Client: Which surface of the target, the ParE toxin of a Spirochaetaceae parDE toxin-antitoxin system, does this antibody Fv cover?

Target: MNYGLEIHYAVGDDLENGRLSYEQLRQGLGDELFAEVYSTMTRLQDNPLLFQKRYGEFRIVVTKRFQYKIVYRVEEEKVYVIAVSHPRQHPTAWMERIE

Starting heavy chain (HC) and light chain (LC): VH: QVQLVQSGAEVKKPGSSVKVSCKTSGGRSRRSAINWVRQAPGQGPEWMGRVRLSKGKTNYAQKFQGRITITADKSTSTAYMELSSLTSEDTAIYYCARQDNVFIGRVGEYWGQGTLVTVSS VL: QSVLTQPPSASGTPGQRVTISCSGSSSNNGNTFFNWYQHLPGTAPKLLMSSDDNRASGVPARFSGSKSGTSASLAISGLRSEDEADYYCASSGVFSTSLVFGGGTKLTVL

Predicted complex (target, then binder):
């Protein structure tokens, strides 16, 4: 891992409704969502510039199984994850979080 | 200079409540979070919860759910921690700690001086 | 909940390198960040390291942190008498806002 990883405090909240919904379908499925999202973030640490900028300095990667969008930026050899959203969420709702 | 100033020491009876204040100044305190950490004699610290000063969003440790209320007054840059149903096990030094970033894991960049709360029968 | 185990004491002589360990359980699914704090009795604690290896502002470069699985380490190189203090690790789940502290390590500089 060449890049550091910083995760916005609200990302857990972003995921909570999804976690609860998936747990109601099957015990442990919400944990699988969390695990996929985090593993996608750690893979970003190896090559975070692979994905194009979408909104100013921010980039988006979509998880393979659950199709959640991870919004992040890269600065000073660190990956800053700002938001994680369900595919049906408004695409720019996370912009309230940036400075 | 960032500062955190806490209210003075308190002596409480079991079953009562305590409310500790933490006023912060300096830097960009409006976007800060105030975390509460206590340390009982002979024990390691315990994180109790936090409040984001801008919108008052709180997070509480599961151990304290139902007994703790953390609030913020952004006009005075002051956070308050209230702990109810006190027992002797709540005797500790209570610290507030300021976090000036929005990222997980960066707790306690700046600390208050601590408030001793003694719960005795 | 996770339990963080630290050795109750550690020691070294000036100029040496000392490592303080912090062992956790895997109850957080291995997705945790570790912090380190320095505490001189009678004063407020001080953040040394956050998110495993990020040194806090104003902390000398001779302090470093690392993580392996559910365990973390704080290393202090070039040990100085002023490093004599209590050291606490803490962990947080990567999506959690809760923080769990270890019991602490008293470092003595001989």
């Amino acid at each position: 891992m060449n890049y550091g990883l910083e995760i916005h405090y609200a990302v857990g909240d972003d995921l909570e409704n999804g976690r609860l919904s998936y747990e109601q379908l099957r015990q442990g499925l919400g944990d699988e969502l969390f695990a996929e999202v985090y593993s996608t973030m750690t893979r970003l640490q190896d090559n975070p510039l692979l994905f194009q900028k979408r909104y100013g300095e921010f980039r988006i990667v979509v998880t393979k199984r659950f199709q959640y969008k991870i919004v992040y930026r890269v600065e000073e050899e660190k990956v800053y994850v700002i938001a994680v959203s369900h595919p049906r969420q408004h695409p720019t709702a996370w912009m309230e979080r940036i400075e | 200079q960032v500062q955190l100033v806490q209210s003075g020491a308190e002596v409480k009876k079991p079953g009562s409540s305590v409310k500790v204040s933490c006023k912060t100044s300096g830097g960009r305190s409006r976007r800060s979070a105030i975390n509460w950490v206590r340390q009982a004699p002979g024990q390691g610290p315990e994180w109790m919860g936090r409040v984001r000063l801008s919108k008052g969003k709180t997070n509480y440790a599961q151990k304290f759910q139902g007994r703790i209320t953390i609030t913020a007054d952004k006009s005075t840059s002051t956070a308050y921690m209230e702990l109810s149903s006190l027992t002797s096990e709540d005797t500790a030094i209570y610290y507030c700690a300021r976090q000036d970033n929005v990222f997980i894991g960066r707790v306690g960049e700046y600390w208050g001086q601590g408030t001793l709360v003694t719960v005795s029968s | 909940q996770s339990v963080l185990t630290q050795p109750p004491s550690a020691s070294g002589t000036p100029g040496q390198r000392v490592t303080i360990s912090c062992s956790g359980s895997s109850s957080n699914n291995g997705n945790t960040f570790f912090n380190w704090y320095q505490h001189l009795p009678g004063t407020a604690p001080k953040l040394l390291m956050s998110s495993d290896d990020n040194r806090a502002s104003g902390v000398p470069a001779r302090f470093s942190g690392s993580k392996s699985g559910t365990s973390a380490s704080l290393a202090i190189s070039g040990l100085r008498s002023e490093d004599e203090a209590d050291y606490y690790c803490a962990s947080s789940g990567v999506f959690s806002t809760s923080l769990v502290f270890g019991g602490g390590t008293k470092l003595t500089v001989l």

Consultant: It covers the N-terminal strand and following loop, the neighbouring helices and strands, and the C-terminal tip. Every structure and binding outcome here is a prediction, with nothing measured. Numbering is sequential along each chain, and residues without HC or LC belong to the target.

Client: Is binding diminished in the mutant combining HC valine 102 to proline with LC phenylalanine 33 to leucine?

Consultant: Yes, greatly diminished, the predictions say. In the starting design, HC Val102 lies against His8 and Tyr9 and forms a backbone hydrogen bond with Tyr9, while LC Phe33 touches Ile7. The mutant has no reliable placement, and this pair alone cannot apportion blame.

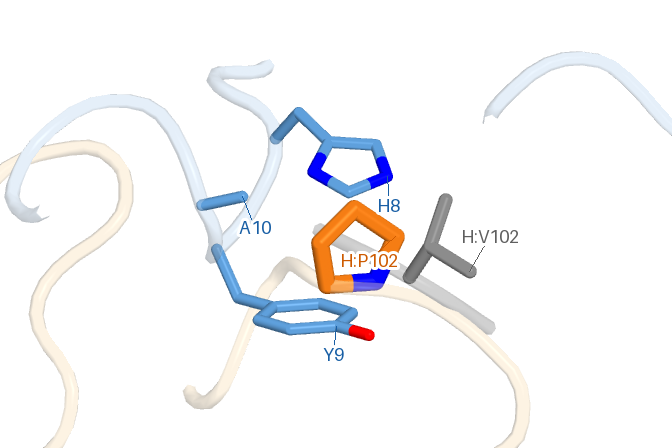
HC valine 102 to proline, overlaid on the earlier pose near His8, Tyr9 and Ala10, with the old side chain gray, the new orange and target residues blue. Only one of the repeated predictions is pictured each time, with dashes for its possible hydrogen bonds; some don't hold up in repeat predictions, and the text doesn't count them.

Client: Is HC valine 102 to proline harmful or helpful by itself?

Consultant: Very harmful, apparently, for predicted binding. This edit suffices to unsettle the complex. Proline lacks an amide hydrogen and restricts the backbone, so it probably disrupts the pairing with Tyr9.

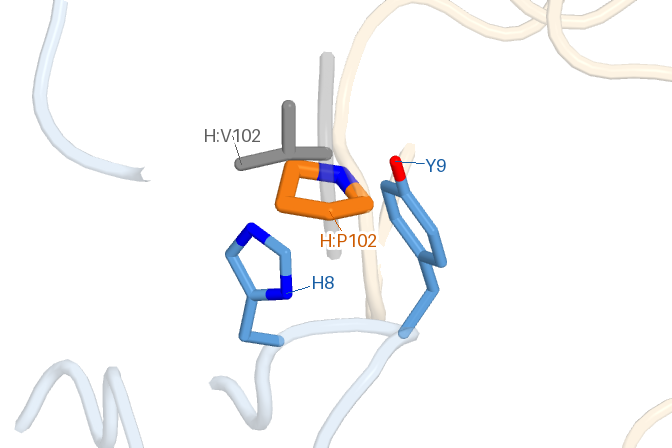
HC valine 102 to proline, overlaid on the earlier pose beside His8 and Tyr9.

Client: Is the HC phenylalanine 103 to isoleucine mutant a poorer binder than the running best?

Consultant: Yes, a far poorer predicted binder. The phenyl ring spans Glu6, Ile7, His8, Tyr80 and Ile82, whereas isoleucine yields no dependable arrangement. Being hydrophobic seems insufficient here, where a broad, flat ring can bridge neighbouring strands.

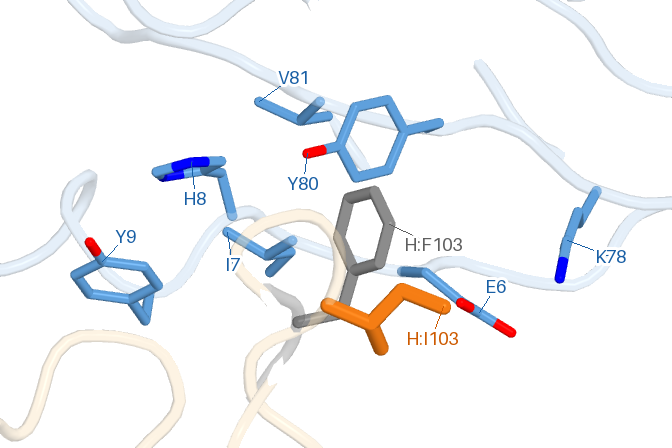
HC phenylalanine 103 to isoleucine, with Glu6, Ile7, His8 and Tyr80 among the surrounding residues.

Client: Give me a call on LC threonine 97 to valine: keep, cut, or indifferent?

Consultant: Keep; predicted binding improves, making this the running best. Threonine only grazes Tyr9, while valine rests against it. Replacing a hydroxyl with a methyl preserves the shape and plausibly suits the aromatic ring. HC Arg50 and HC Gln99 also reach Tyr9, and HC Arg31 gains a backbone hydrogen bond to it.

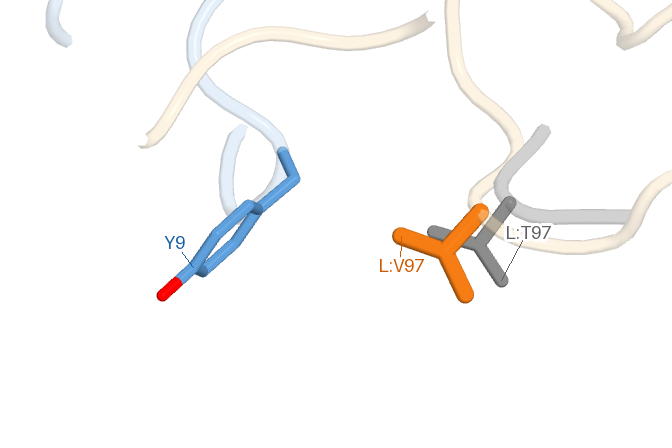
LC threonine 97 to valine beside Tyr9.

Client: Is binding diminished by LC valine 94 to isoleucine?

Consultant: Yes, diminished in the model. Isoleucine retains Tyr38 and adds Ile7, but LC Phe95 loses Ile7, and HC Arg31 and HC Gln99 release Tyr9. The new contact may come at its neighbours' expense.

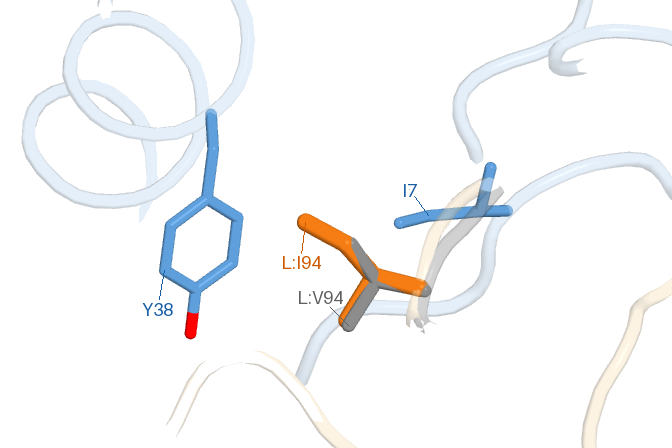
LC valine 94 to isoleucine with Ile7 and Tyr38.

Client: Is HC arginine 106 to lysine harmful or helpful?

Consultant: Helpful, apparently: predicted binding improves, and the edit joins the running best. Arginine forms a salt bridge with Glu6 but sits near the positive Lys78. Lysine keeps the bridge and lies against Glu6 without that close approach, which probably eases repulsion.

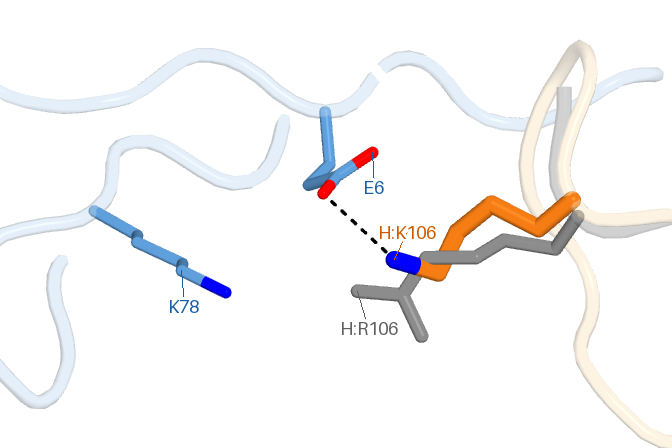
HC arginine 106 to lysine with Glu6 and Lys78.

Client: Is the HC isoleucine 104 to valine mutant a poorer binder?

Consultant: No, it is a better predicted binder, so valine carries forward. Both residues pair their backbone with Ile7 and touch Ile7 and Tyr9. These unchanged contacts don't explain the gain.

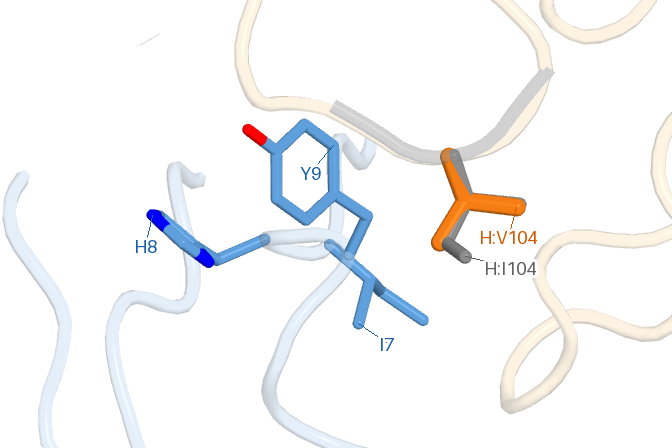
HC isoleucine 104 to valine with Ile7, His8 and Tyr9.

Client: What is your call on HC valine 104 to tyrosine?

Consultant: Cut; modelled binding worsens sharply. The backbone bond to Ile7 survives, but the side-chain contacts with Ile7 and Tyr9 vanish. HC Lys106 also loses Glu6, LC Phe33 loses Leu5, and LC Val94 loses Ile7. The ring is probably too bulky for this space.

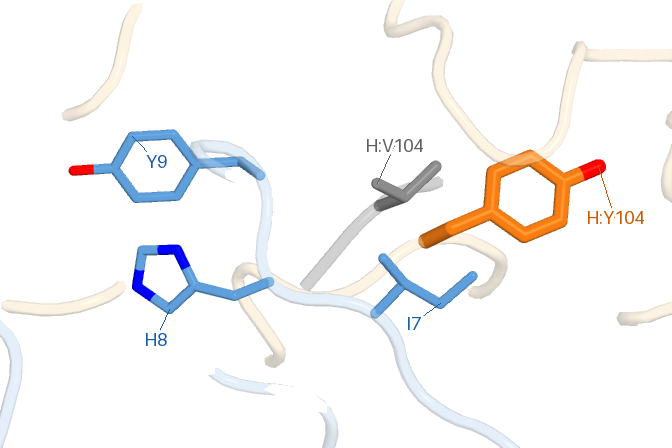
HC valine 104 to tyrosine with Ile7, His8 and Tyr9.

Client: Is binding diminished by LC phenylalanine 95 to tryptophan together with LC valine 97 to leucine?

Consultant: Yes, the predicted drop is large. LC Phe95 nestles among Ile7, Val11, Leu15, Phe34, Val37, Tyr38 and Met41. Tryptophan keeps most of these but trades Ile7 for Gly12. Leucine loses Tyr9, as do HC Arg50 and HC Gln99, and HC Arg52 loses a salt bridge to Asp13. Either enlargement could be responsible.

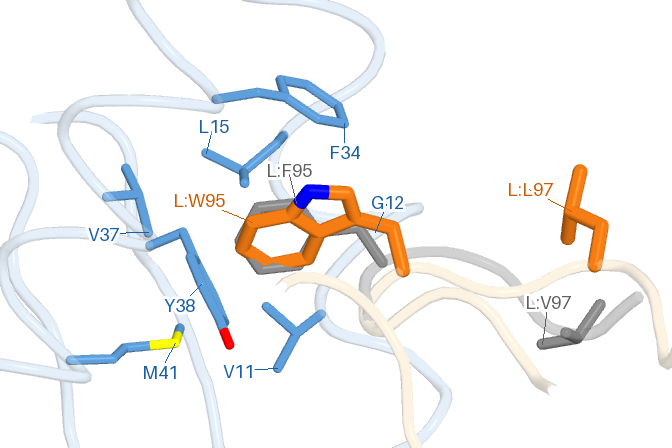
LC phenylalanine 95 to tryptophan and LC valine 97 to leucine, with residues including Val11, Gly12, Phe34 and Tyr38.

Client: Is pairing HC arginine 31 to tyrosine with HC phenylalanine 103 to tyrosine harmful or helpful?

Consultant: Neither, apparently; predicted binding is about level, and the running best stands. HC Tyr31 still touches Glu99, but its hydrogen bond goes to the backbone of Ile98 instead of Glu99. HC Tyr103 keeps the ring's contacts except Ile82. Some heavy-chain contacts with Tyr9 and Asp13 fade, yet the pair is tolerated, perhaps because the six-membered ring remains.

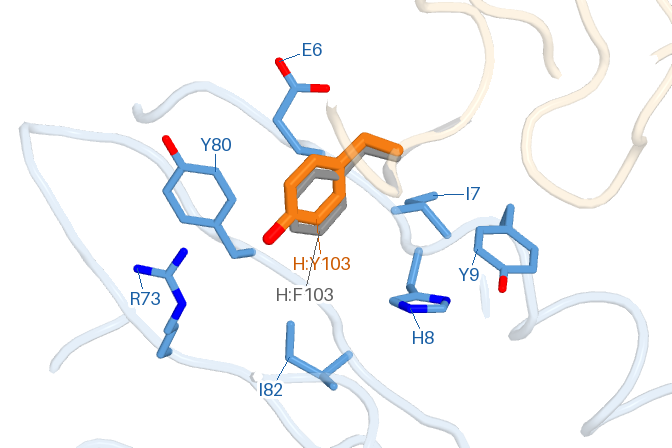
HC phenylalanine 103 to tyrosine, with residues including Glu6, His8, Tyr80 and Ile82.

Client: Does HC arginine 52 to lysine, with LC phenylalanine 95 to leucine, make a poorer binder?

Consultant: Yes, a much poorer one is expected. Lysine keeps Tyr9 but drops the Asp13 salt bridge, which HC Lys57 loses too. Leucine reaches only Leu15 and Phe34, apparently underfilling the hydrophobic pocket. LC Phe33 also loses Ile7, and LC Val97 loses Tyr9. The edits' separate costs are unknown.

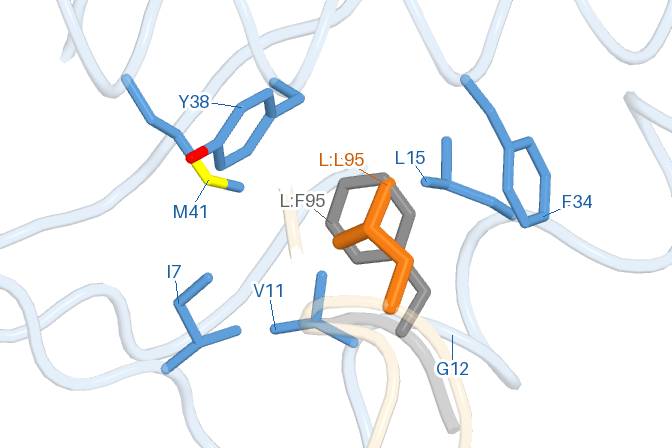
LC phenylalanine 95 to leucine, with residues including Ile7, Leu15, Phe34 and Met41.

Client: Keep, cut, or indifferent on HC arginine 31 to lysine plus HC phenylalanine 103 to histidine?

Consultant: Cut; computed binding worsens greatly. The original residues engage Glu99 and the patch around His8 and Tyr80, but the mutant finds no trustworthy position. Histidine's smaller, more polar ring may cover that patch poorly, though the lysine could contribute.

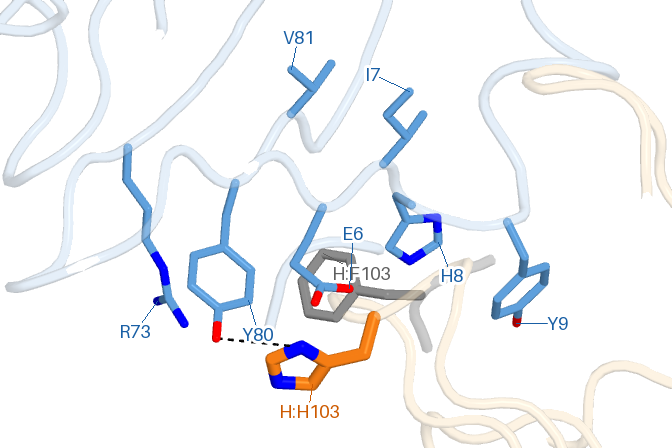
HC phenylalanine 103 to histidine, with residues including Glu6, Ile7, His8 and Tyr80.

Client: Is binding diminished by HC valine 104 to proline?

Consultant: Yes, severely diminished in the prediction, with no convincing complex. Valine touches Ile7 and Tyr9 and pairs its backbone with Ile7. Proline cannot donate a backbone hydrogen bond and probably breaks this strand-like pairing.

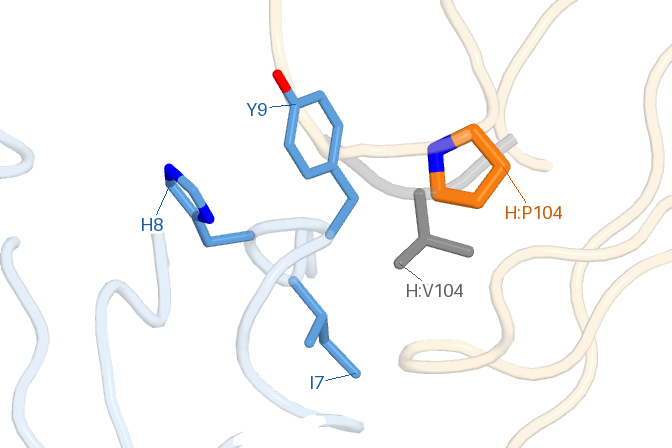
HC valine 104 to proline, overlaid on the earlier pose by Ile7, His8 and Tyr9.

Client: Is LC asparagine 31 to histidine harmful or helpful?

Consultant: Neither, apparently, for predicted binding, so asparagine stays. Histidine keeps Tyr38 and adds Ala35, while HC Arg31 no longer rests against Glu99 and LC Val97 slips from Tyr9. The gain and losses may offset each other.

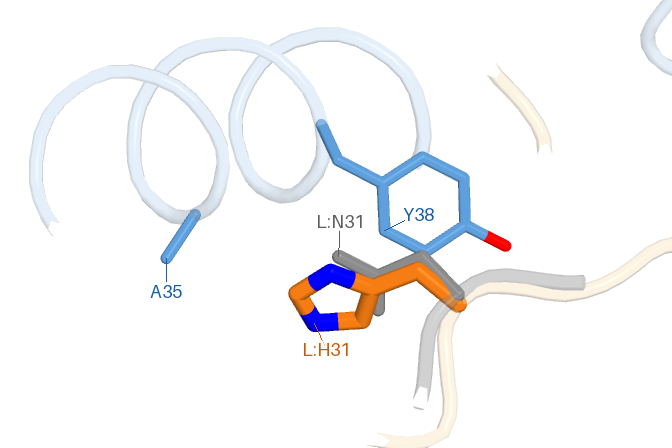
LC asparagine 31 to histidine with Ala35 and Tyr38.

Client: Is the mutant with HC valine 102 to tryptophan and LC phenylalanine 95 to tryptophan a poorer binder?

Consultant: Yes, far poorer by prediction. HC Trp102 gives up His8, reaches Ile7 and Gly12, and shifts its backbone bond from Tyr9 to Ile7. LC Trp95 again trades Ile7 for Gly12, now also hydrogen-bonding to the Phe34 backbone. HC Lys55 gains a salt bridge to Glu96, while LC Phe33 loses Leu5. Despite the added contacts, the bulky rings may distort the fit, and neither is tested alone.

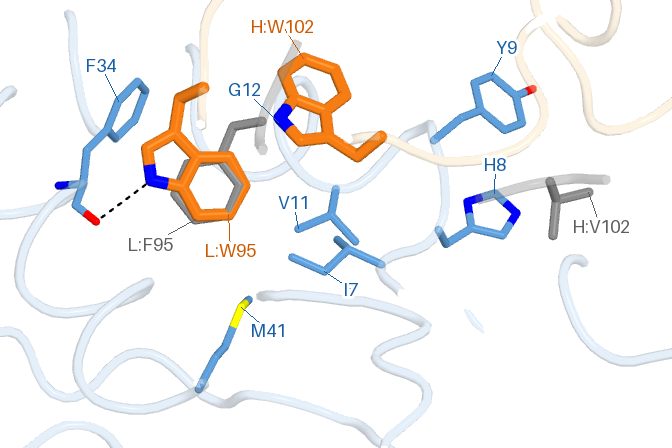
LC phenylalanine 95 to tryptophan and HC valine 102 to tryptophan, with residues including Ile7, Tyr9, Gly12 and Phe34.

Client: Give me a call on HC alanine 33 to leucine with LC valine 94 to tryptophan.

Consultant: Keep; predicted binding improves, and both edits enter the running best. Leucine reaches Tyr9, where alanine makes no lasting contact. Tryptophan retains Ile7 and Tyr38 and extends to Leu5 and Met41. HC Lys55 gains the Glu96 bridge, although HC Arg50 and HC Gln99 leave Tyr9 and HC Arg52 leaves Asp13. Wider hydrophobic coverage plausibly outweighs those losses, but the credit belongs to the pair.

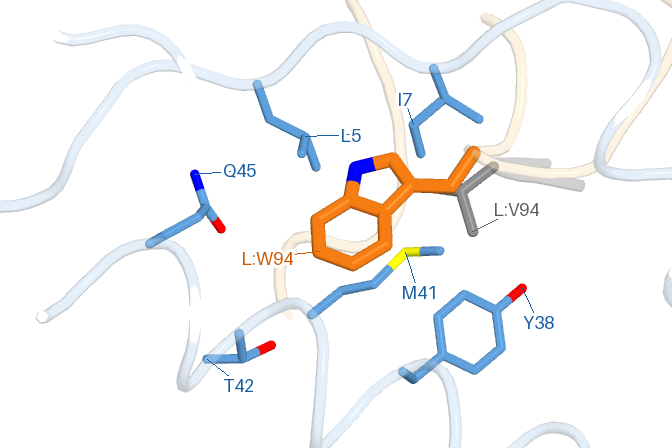
LC valine 94 to tryptophan, with residues including Leu5, Ile7, Tyr38 and Met41.

Client: Is binding diminished by HC lysine 106 to leucine?

Consultant: Yes, heavily diminished in the model. Leucine cannot replace the Glu6 salt bridge and makes no stable contact. HC Val104 and LC Phe95 also stop touching Ile7, and HC Arg31 loses its bond to Tyr9. The charge pair seems to steady the wider interface.

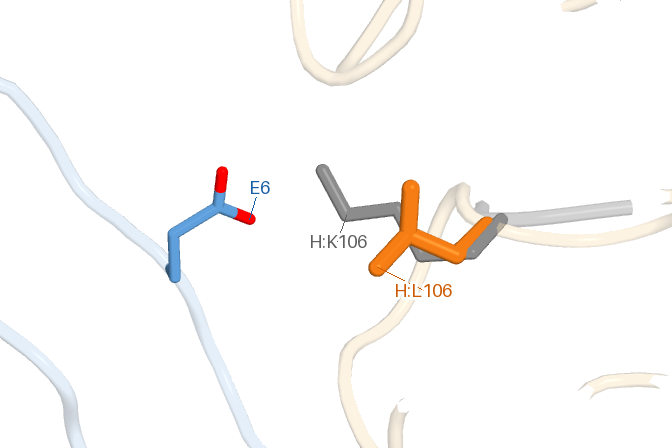
HC lysine 106 to leucine near Glu6.

Client: Is HC phenylalanine 103 to leucine, with HC valine 104 to isoleucine, harmful or helpful?

Consultant: Very harmful, apparently, to computed binding. Leucine holds Glu6 and Tyr80 but loses Ile7, His8 and Ile82. Isoleucine keeps the Ile7 pairing and adds Tyr9. HC Arg31 loses its bonds to Tyr9 and Glu99, and HC Lys55 loses Glu96. I suspect the missing ring, although isoleucine at HC 104 also trails valine in their direct comparison.

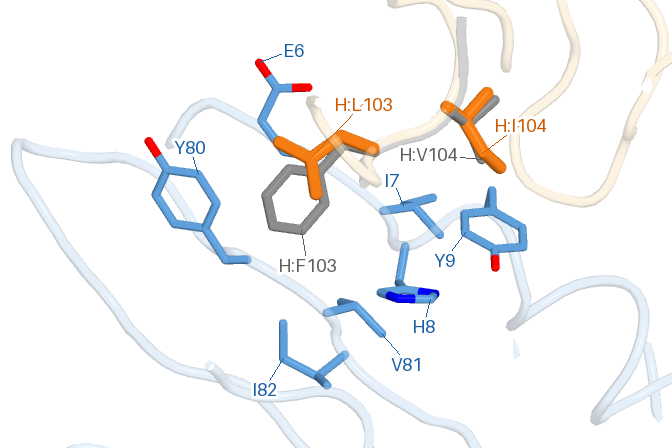
HC phenylalanine 103 to leucine and HC valine 104 to isoleucine, with residues including Ile7, His8, Tyr9, Tyr80 and Ile82.

Client: Which design is best overall?

Consultant: The one carrying HC Leu33, HC Val104, HC Lys106, LC Trp94 and LC Val97. Its predicted binding is far better than the starting design's, and its interface is confidently modelled.

Its sequences are: VH: QVQLVQSGAEVKKPGSSVKVSCKTSGGRSRRSLINWVRQAPGQGPEWMGRVRLSKGKTNYAQKFQGRITITADKSTSTAYMELSSLTSEDTAIYYCARQDNVFVGKVGEYWGQGTLVTVSS VL: QSVLTQPPSASGTPGQRVTISCSGSSSNNGNTFFNWYQHLPGTAPKLLMSSDDNRASGVPARFSGSKSGTSASLAISGLRSEDEADYYCASSGWFSVSLVFGGGTKLTVL

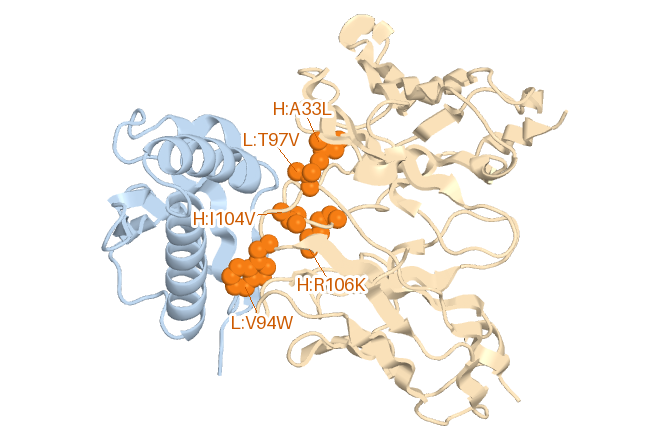
The whole final complex, with the target pale blue, the binder pale orange and side chains differing from the start as orange spheres.

Client: So what does this target want from a binder?

Consultant: The predictions favor backbone pairing with Tyr9 and Ile7 through compact valines at HC 102 and HC 104. Between them, HC 103 wants phenylalanine, or possibly tyrosine, spanning His8 and Tyr80. HC 106 wants a positive charge for Glu6, preferably lysine, given nearby Lys78.

The helical pocket appears best filled by LC Phe95, with LC Trp94 alongside and HC Leu33 against Tyr9, those last two supported only as a pair. Valine is favored at LC 97, although its Tyr9 contact does not persist in the final model. Around the edges, HC Lys57 and HC Lys55 meet Asp13 and Glu96.

The predictions argue against proline in the paired backbone, tyrosine at HC 104, aliphatic replacements at HC 103, isoleucine at LC 94 and an uncharged HC 106. Resizing LC Phe95 also looks risky, though that evidence comes entirely from combined edits.